User: The target is a TonB C-terminal domain-containing protein from Nannocystis: MLARVLPTLALSLFACAAKLPSGISQLPLTVSVPQVTCPAVTNGAVHGTVVLDVQVGLGGRVELVHIDHDIGGGCGEIAAAALREAAFLPALDTDGHPVAHLFRYEYEFAAAK

The starting design is a 66-residue minibinder: SDENYGPFAPVVAKAEARGVTTDDELVELVRRRFAKAMAGVPPEQRERQARSYARGARRYLEERRQ

Predicted starting complex, target first:
Amino acid sequence: MLARVLPTLALSLFACAAKLPSGISQLPLTVSVPQVTCPAVTNGAVHGTVVLDVQVGLGGRVELVHIDHDIGGGCGEIAAAALREAAFLPALDTDGHPVAHLFRYEYEFAAAK
Amino acid sequence: SDENYGPFAPVVAKAEARGVTTDDELVELVRRRFAKAMAGVPPEQRERQARSYARGARRYLEERRQ
Repeated sequence: MLARVLPTLALSLFACAAKLPSGISQLPLTVSVPQVTCPAVTNGAVHGTVVLDVQVGLGGRVELVHIDHDIGGGCGEIAAAALREAAFLPALDTDGHPVAHLFRYEYEFAAAK
Repeated sequence: SDENYGPFAPVVAKAEARGVTTDDELVELVRRRFAKAMAGVPPEQRERQARSYARGARRYLEERRQ
């Protein structure tokens, strides 16, 4: 009797709820984000990713972009410009309706060859 | 603006061109168009998510028919 219940219950707890904001059933999903270069990354002067807060509206367009963590070399502004042209599936509330939602995005620059 | 349906514009245009009238047809267009974007969604949830986005796309389709 004991062996039939415990393993399946443990797996279920990992699937569900811990990371979604209250009232949200789906975070925005990436449809397209322009892949651009930053000269300072290409030249090796700076490295890493730019962290931004991005608000996606009901129609899946980017409404606001705020640079949360820049890496320097003008890269933050380049990443922000790329995200203003991005497209997402909007967030969904718990009733399945699209809602405007602000979420964290980590932008990685394209490699130049 | 209404011409700014974002990623839904191709879905709405295709639905209009084909004369899509049912929710099931619209869900299929959404599912096909956004298969890549939804690939990270667990399989058992994708139908529900596709229906939710199709409900939004229907609103845009109805706005164009006015």

Where is the site?

Model: It spans target strand residues, including Leu29, Val31 and Leu89, and loops bearing Gln26, Gly59, Pro90 and Leu92. All structures and binding effects here are computed, not measured.

User: What does the binder mutation set Tyr5Trp + Phe8Tyr + Arg33Lys do?

Model: It ranks worse than the start, with no reliable pose. Loop residue Tyr5 and helix 2's Arg33 only graze the target, whereas Phe8 in helix 1 rests on target Leu89 and Pro90. A hydroxyl may suit that nonpolar patch poorly, but no mutation is isolated.

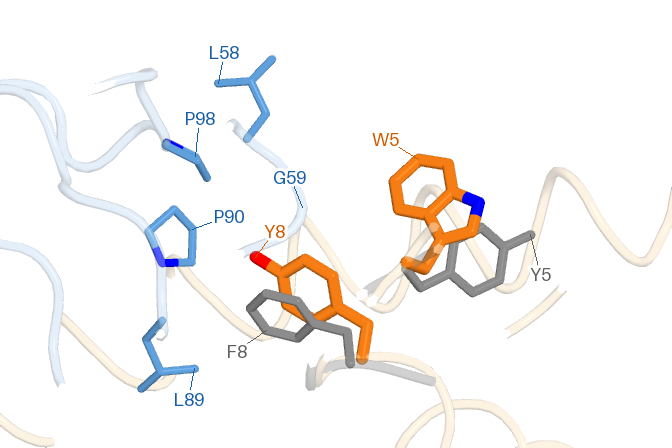
Phe8Tyr and Tyr5Trp near target Gly59, Leu89 and Pro90, with old side chains gray, new ones orange and target residues blue. The close-ups each come from a single predicted structure, whose polar contacts are dashed; the text goes by what most predictions agree on, which may be fewer bonds.

User: And Tyr5Phe + Tyr53Met + Arg55His?

Model: This is predicted to weaken binding greatly, leaving placement uncertain. Tyr53 in helix 3 lies against target Leu89, Pro90 and Leu92 and hydrogen-bonds to Pro90's backbone. Methionine lacks its ring and hydroxyl, a plausible cause since Tyr5 and Arg55 make little contact.

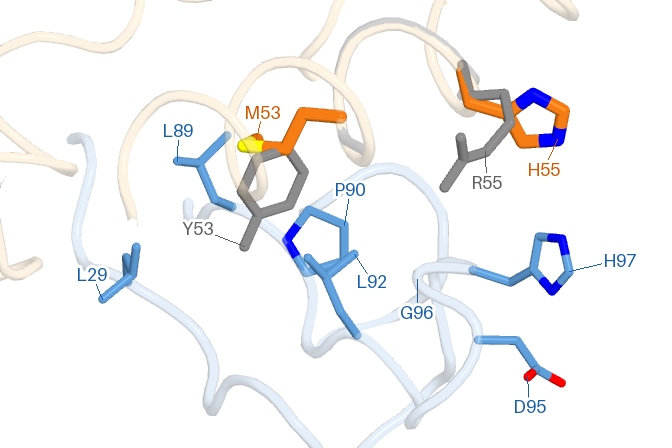
Tyr53Met and Arg55His overlaid on the earlier pose, near target Leu89, Pro90 and Asp95.

User: What about Tyr53Val alone?

Model: It ranks far worse, without a dependable pose. Valine is probably too short to fill tyrosine's place, and its side chain cannot hydrogen-bond.

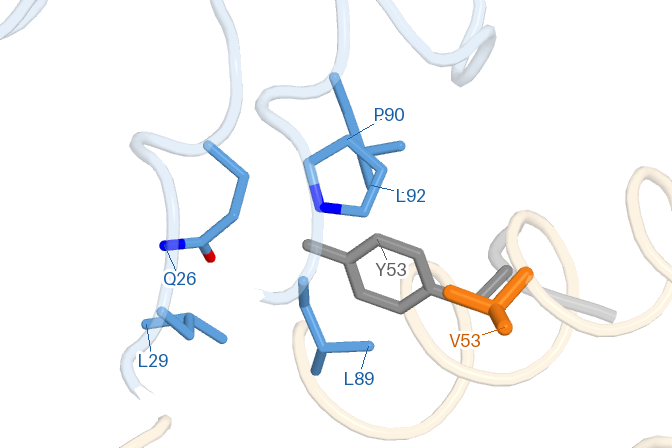
Tyr53Val overlaid on the earlier pose, near target Leu89, Pro90 and Leu92.

User: How does Pro7Ala + Val41Leu + Gln45Lys fare?

Model: It is expected to help and becomes the incumbent, the design carried forward. Loop position 7 trades packing against target Val31, Gly60 and Ala87 for a backbone hydrogen bond with Gly59, perhaps because alanine has the amide hydrogen proline lacks. Loop position 41 loosens its contact with target Leu29, while Lys45 in helix 3 newly brushes target Ser25 and Gln26. The credit cannot be divided.

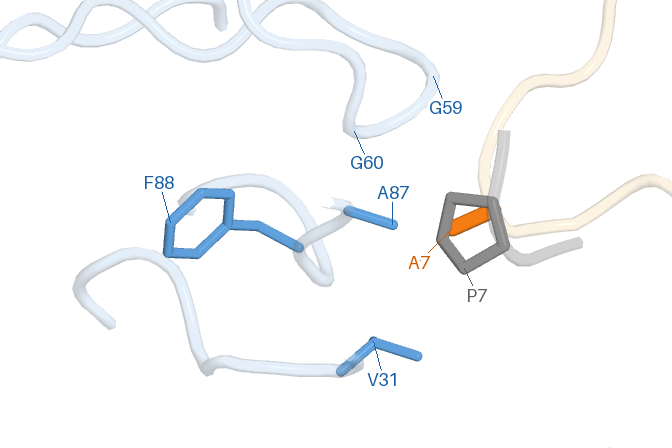
Pro7Ala beside target Val31, Gly59 and Gly60.

User: What does Tyr53Phe do?

Model: It is predicted to be highly deleterious, and no pose is trustworthy. Only the hydroxyl disappears, suggesting that its hydrogen bond to target Pro90 anchors the binder.

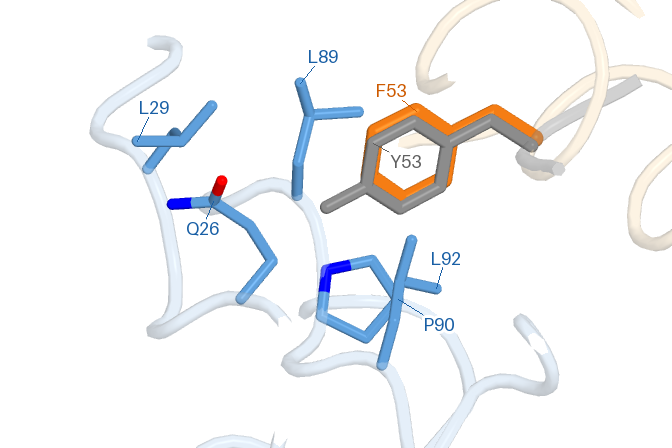
Tyr53Phe beside target Leu89, Pro90 and Leu92.

User: And Met38Arg + Tyr53Val?

Model: This pair ranks far worse, with no settled pose. Arginine brings charge where helix 2's Met38 skims target Leu29 and Leu89, but losing Tyr53 could explain the whole drop.

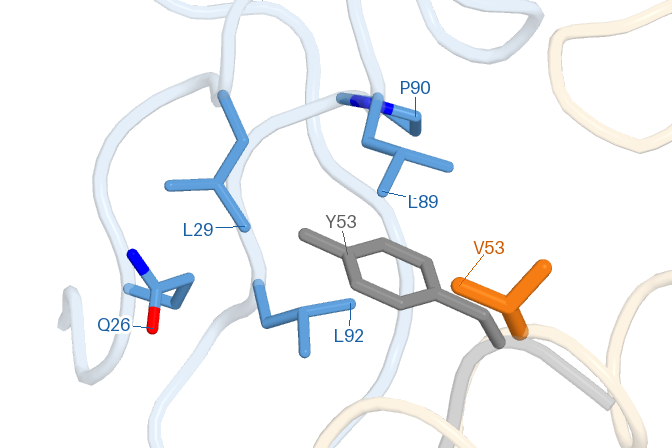
Tyr53Val superimposed on the earlier pose, near target Leu29, Leu89 and Pro90.

User: What about Arg33Met + Phe34Tyr + Lys45Ser?

Model: It is expected to hurt badly, and the complex becomes uncertain. Phe34 in helix 2 sits against target Val31 and Leu89, where a hydroxyl might lack a partner. Arg33 and Lys45 touch only lightly, though their replacements may contribute.

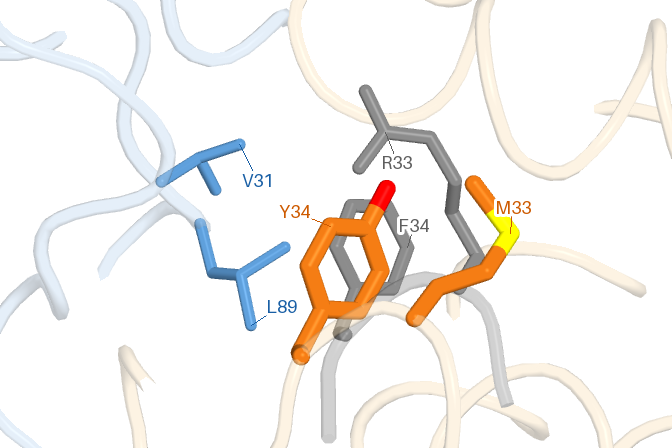
Phe34Tyr and Arg33Met beside target Val31 and Leu89.

User: How about Ala37Gly?

Model: It is predicted to be very harmful, with no convincing pose. Ala37 in helix 2 contacts target Val31. Glycine removes the methyl group and adds flexibility, so both packing and helix stability may suffer.

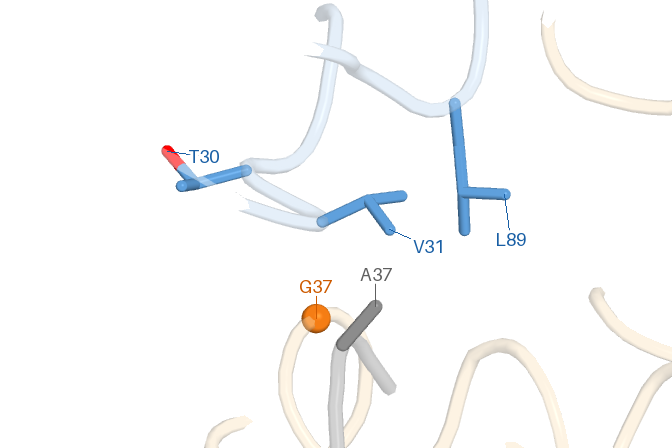
Ala37Gly near target Thr30, Val31 and Leu89.

User: And Met38Trp + Leu41Gln?

Model: The variant ranks far worse and cannot be placed reliably. Both original residues lightly touch target Leu29. Tryptophan may crowd that area and glutamine may be too polar, but this round cannot separate them.

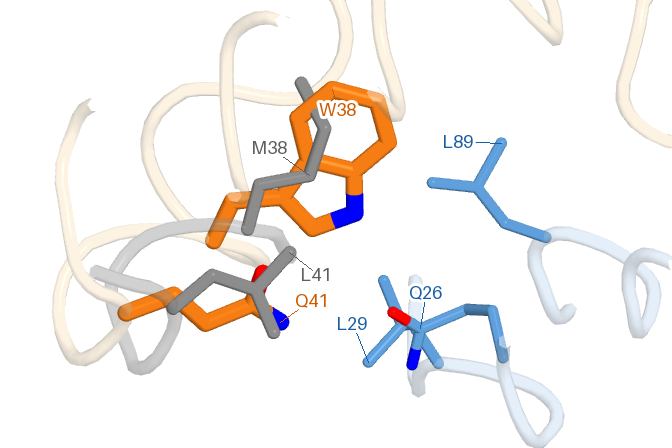
Met38Trp and Leu41Gln overlaid on the earlier pose, near target Gln26, Leu29 and Leu89.

User: What does Tyr5Phe do alone?

Model: It is predicted to be neutral, so the incumbent stays. Either ring merely grazes target Gly59, suggesting this hydroxyl matters little.

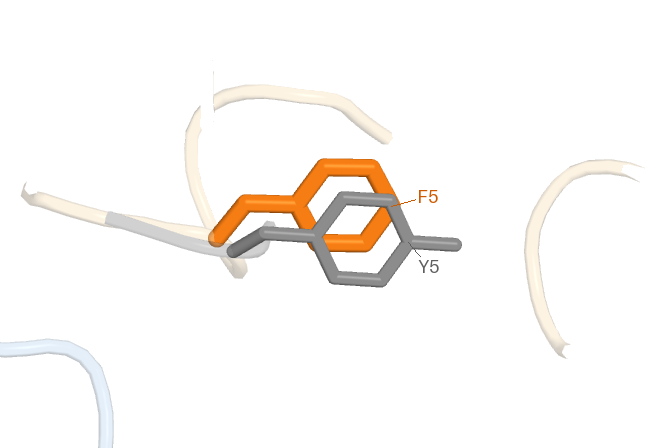
Tyr5Phe, with no target residue close enough to draw.

User: What about Gly56Leu?

Model: It is predicted to strengthen binding and is kept. Gly56 in helix 3 has no steady contact, whereas leucine reaches target Pro98. Binder Lys45 also gains a hydrogen bond to target Ser25's backbone. Added nonpolar packing and a steadier helix are plausible reasons.

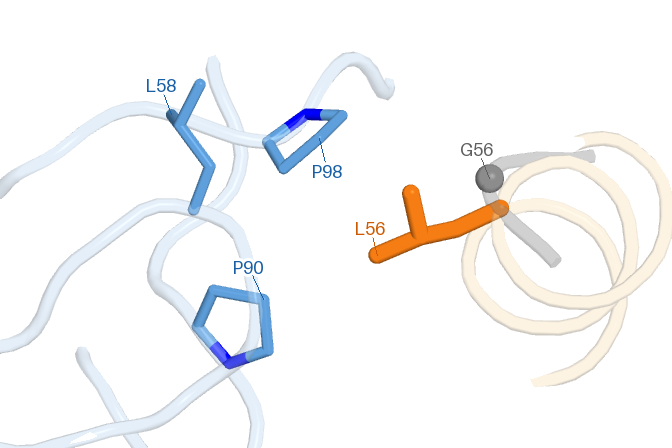
Gly56Leu near target Leu58, Pro90 and Pro98.

User: And Gln49Asn + Tyr60Met?

Model: This helix 3 pair ranks better and becomes the incumbent. The shorter Asn49 stops packing against target Gln26 but keeps the hydrogen bond to it and the contact with Leu92. Position 60 stays marginal, near target Gly59. Binder Ser52 gains a hydrogen bond to target Gly96's backbone, so the helix may seat better, through either mutation or both.

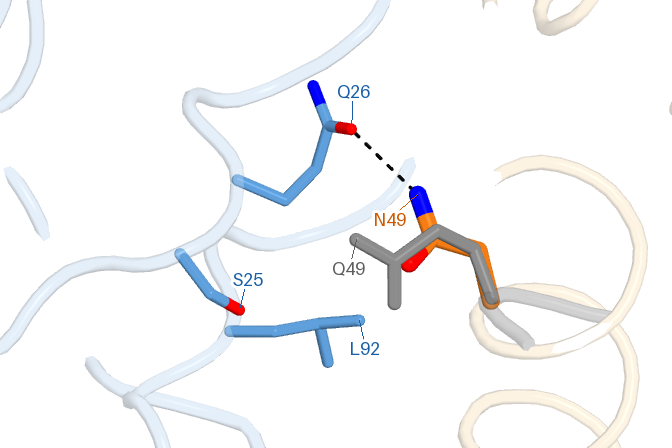
Gln49Asn beside target Ser25, Gln26 and Leu92.

User: How does Met38Ile + Arg55Asp + Leu56Phe fare?

Model: It ranks about the same and is not kept. Phe56 reaches target Leu58 as well as Pro98, Ile38 stays peripheral, and Asp55 loses a faint touch on target Asp95 and Gly96. Other contacts form while binder Ala7 leaves target Val31, so gains and losses may cancel.

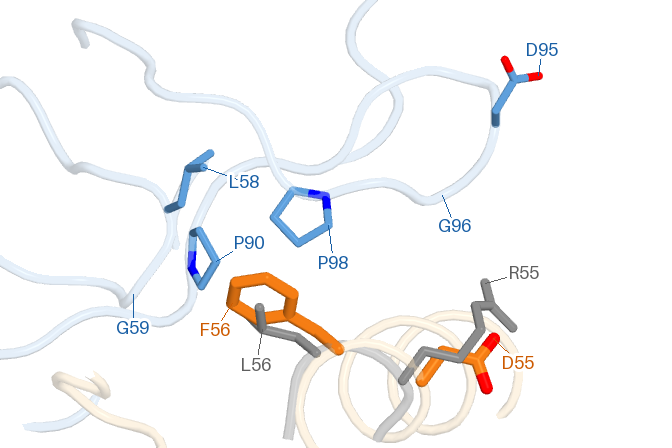
Leu56Phe and Arg55Asp near target Leu58, Asp95 and Pro98.

User: What about Ala37Gly + Lys45Thr?

Model: It is expected to hurt greatly. The pose shifts, with position 37 exchanging packing on target Val31 for a backbone hydrogen bond to Gln26. Binder positions 45 and 49 lose their hydrogen bonds to target Ser25 and Gln26, and new contacts elsewhere apparently do not compensate. Given its earlier round, Ala37Gly could account for the drop.

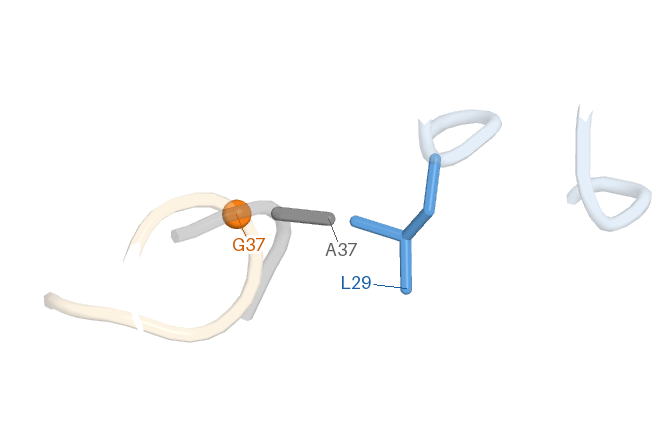
Ala37Gly near target Leu29, with the old binder overlaid on the new pose.

User: And Ala7Ile + Ala37Pro?

Model: The pair is predicted to be harmless but no better, so the incumbent stays. Its Ala7 now rests on target Val31, while Ile7 instead meets target Gly60 and Leu89 and forms a backbone hydrogen bond with Gly59. Pro37 retains target Val31 and adds Thr30, suggesting that packing matters more here than helix preference.

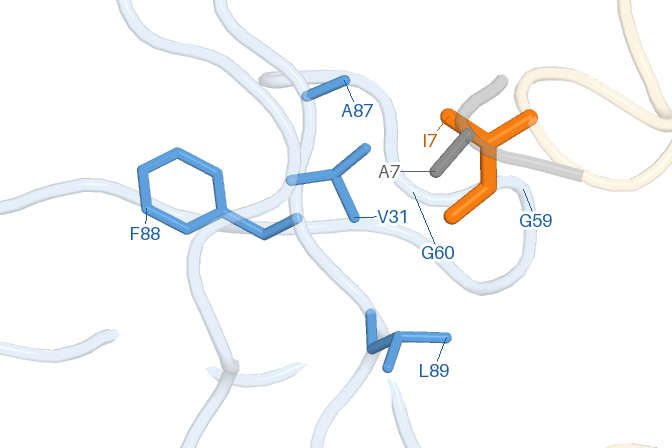
Ala7Ile near target Val31, Gly59, Gly60 and Leu89.

User: What does Ala7Met do?

Model: It ranks worse. Methionine retains target Val31, adds Gly60, Ala87 and Phe88, and makes the backbone hydrogen bond with Gly59. These contacts do not explain the decline.

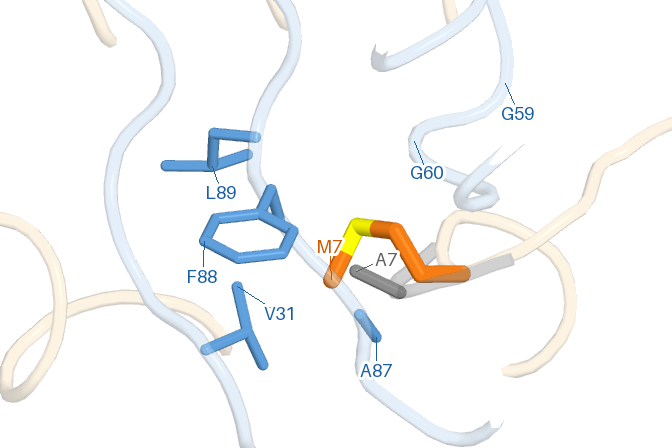
Ala7Met near target Val31, Gly60, Ala87 and Phe88.

User: And Asn4Lys + Arg33Glu + Ala37Pro?

Model: This is predicted to be neutral and is not adopted. Loop position 4 still grazes target Arg61, which gains a backbone hydrogen bond with binder Glu3. Glu33 loses a faint contact with target Val31, while Pro37 again covers target Thr30 and Val31.

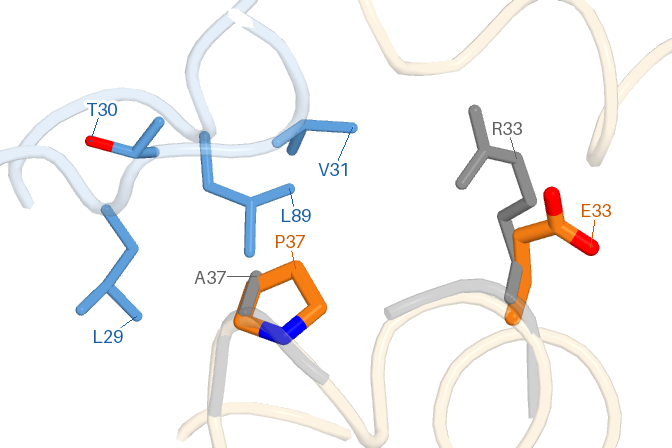
Ala37Pro and Arg33Glu near target Thr30 and Val31.

User: Which design is best overall?

Model: The one carrying Pro7Ala + Val41Leu + Gln45Lys + Gln49Asn + Gly56Leu + Tyr60Met ranks far better than the start, with a confidently predicted interface.

Its sequence is: SDENYGAFAPVVAKAEARGVTTDDELVELVRRRFAKAMAGLPPEKRERNARSYARLARRMLEERRQ

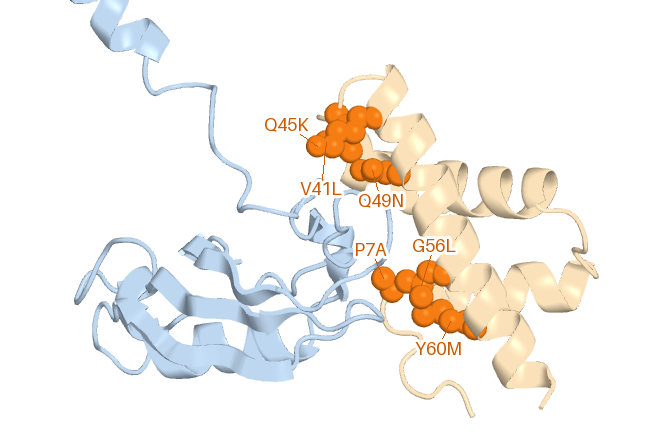
The final complex, with the target pale blue, the binder pale orange and side chains differing from the start as orange spheres.

User: What does this target want from a binder?

Model: The predictions favor a nonpolar core over target Val31, Leu89, Pro90 and Leu92. On the binder, that means tyrosine at 53, with its hydroxyl reaching target Pro90's backbone, and a compact side chain at 37, alanine or possibly proline. Phenylalanines at 8 and 34 complete the core, though neither is varied alone.

Around it, they favor a hydrophobic residue at 56 against target Pro98, and hydrogen bonds from binder Lys45, Asn49 and Ser52 to target Ser25, Gln26 and Gly96, respectively. Binder Ala7, Leu41, Lys45 and Asn49 earn their places only within combinations.

They disfavor replacing Tyr53, even with phenylalanine, as well as glycine at 37 and methionine at 7. Less certainly, they disfavor hydroxyls at 8 or 34 and bulky or charged residues at 38. Extra contacts alone do not guarantee stronger predicted binding.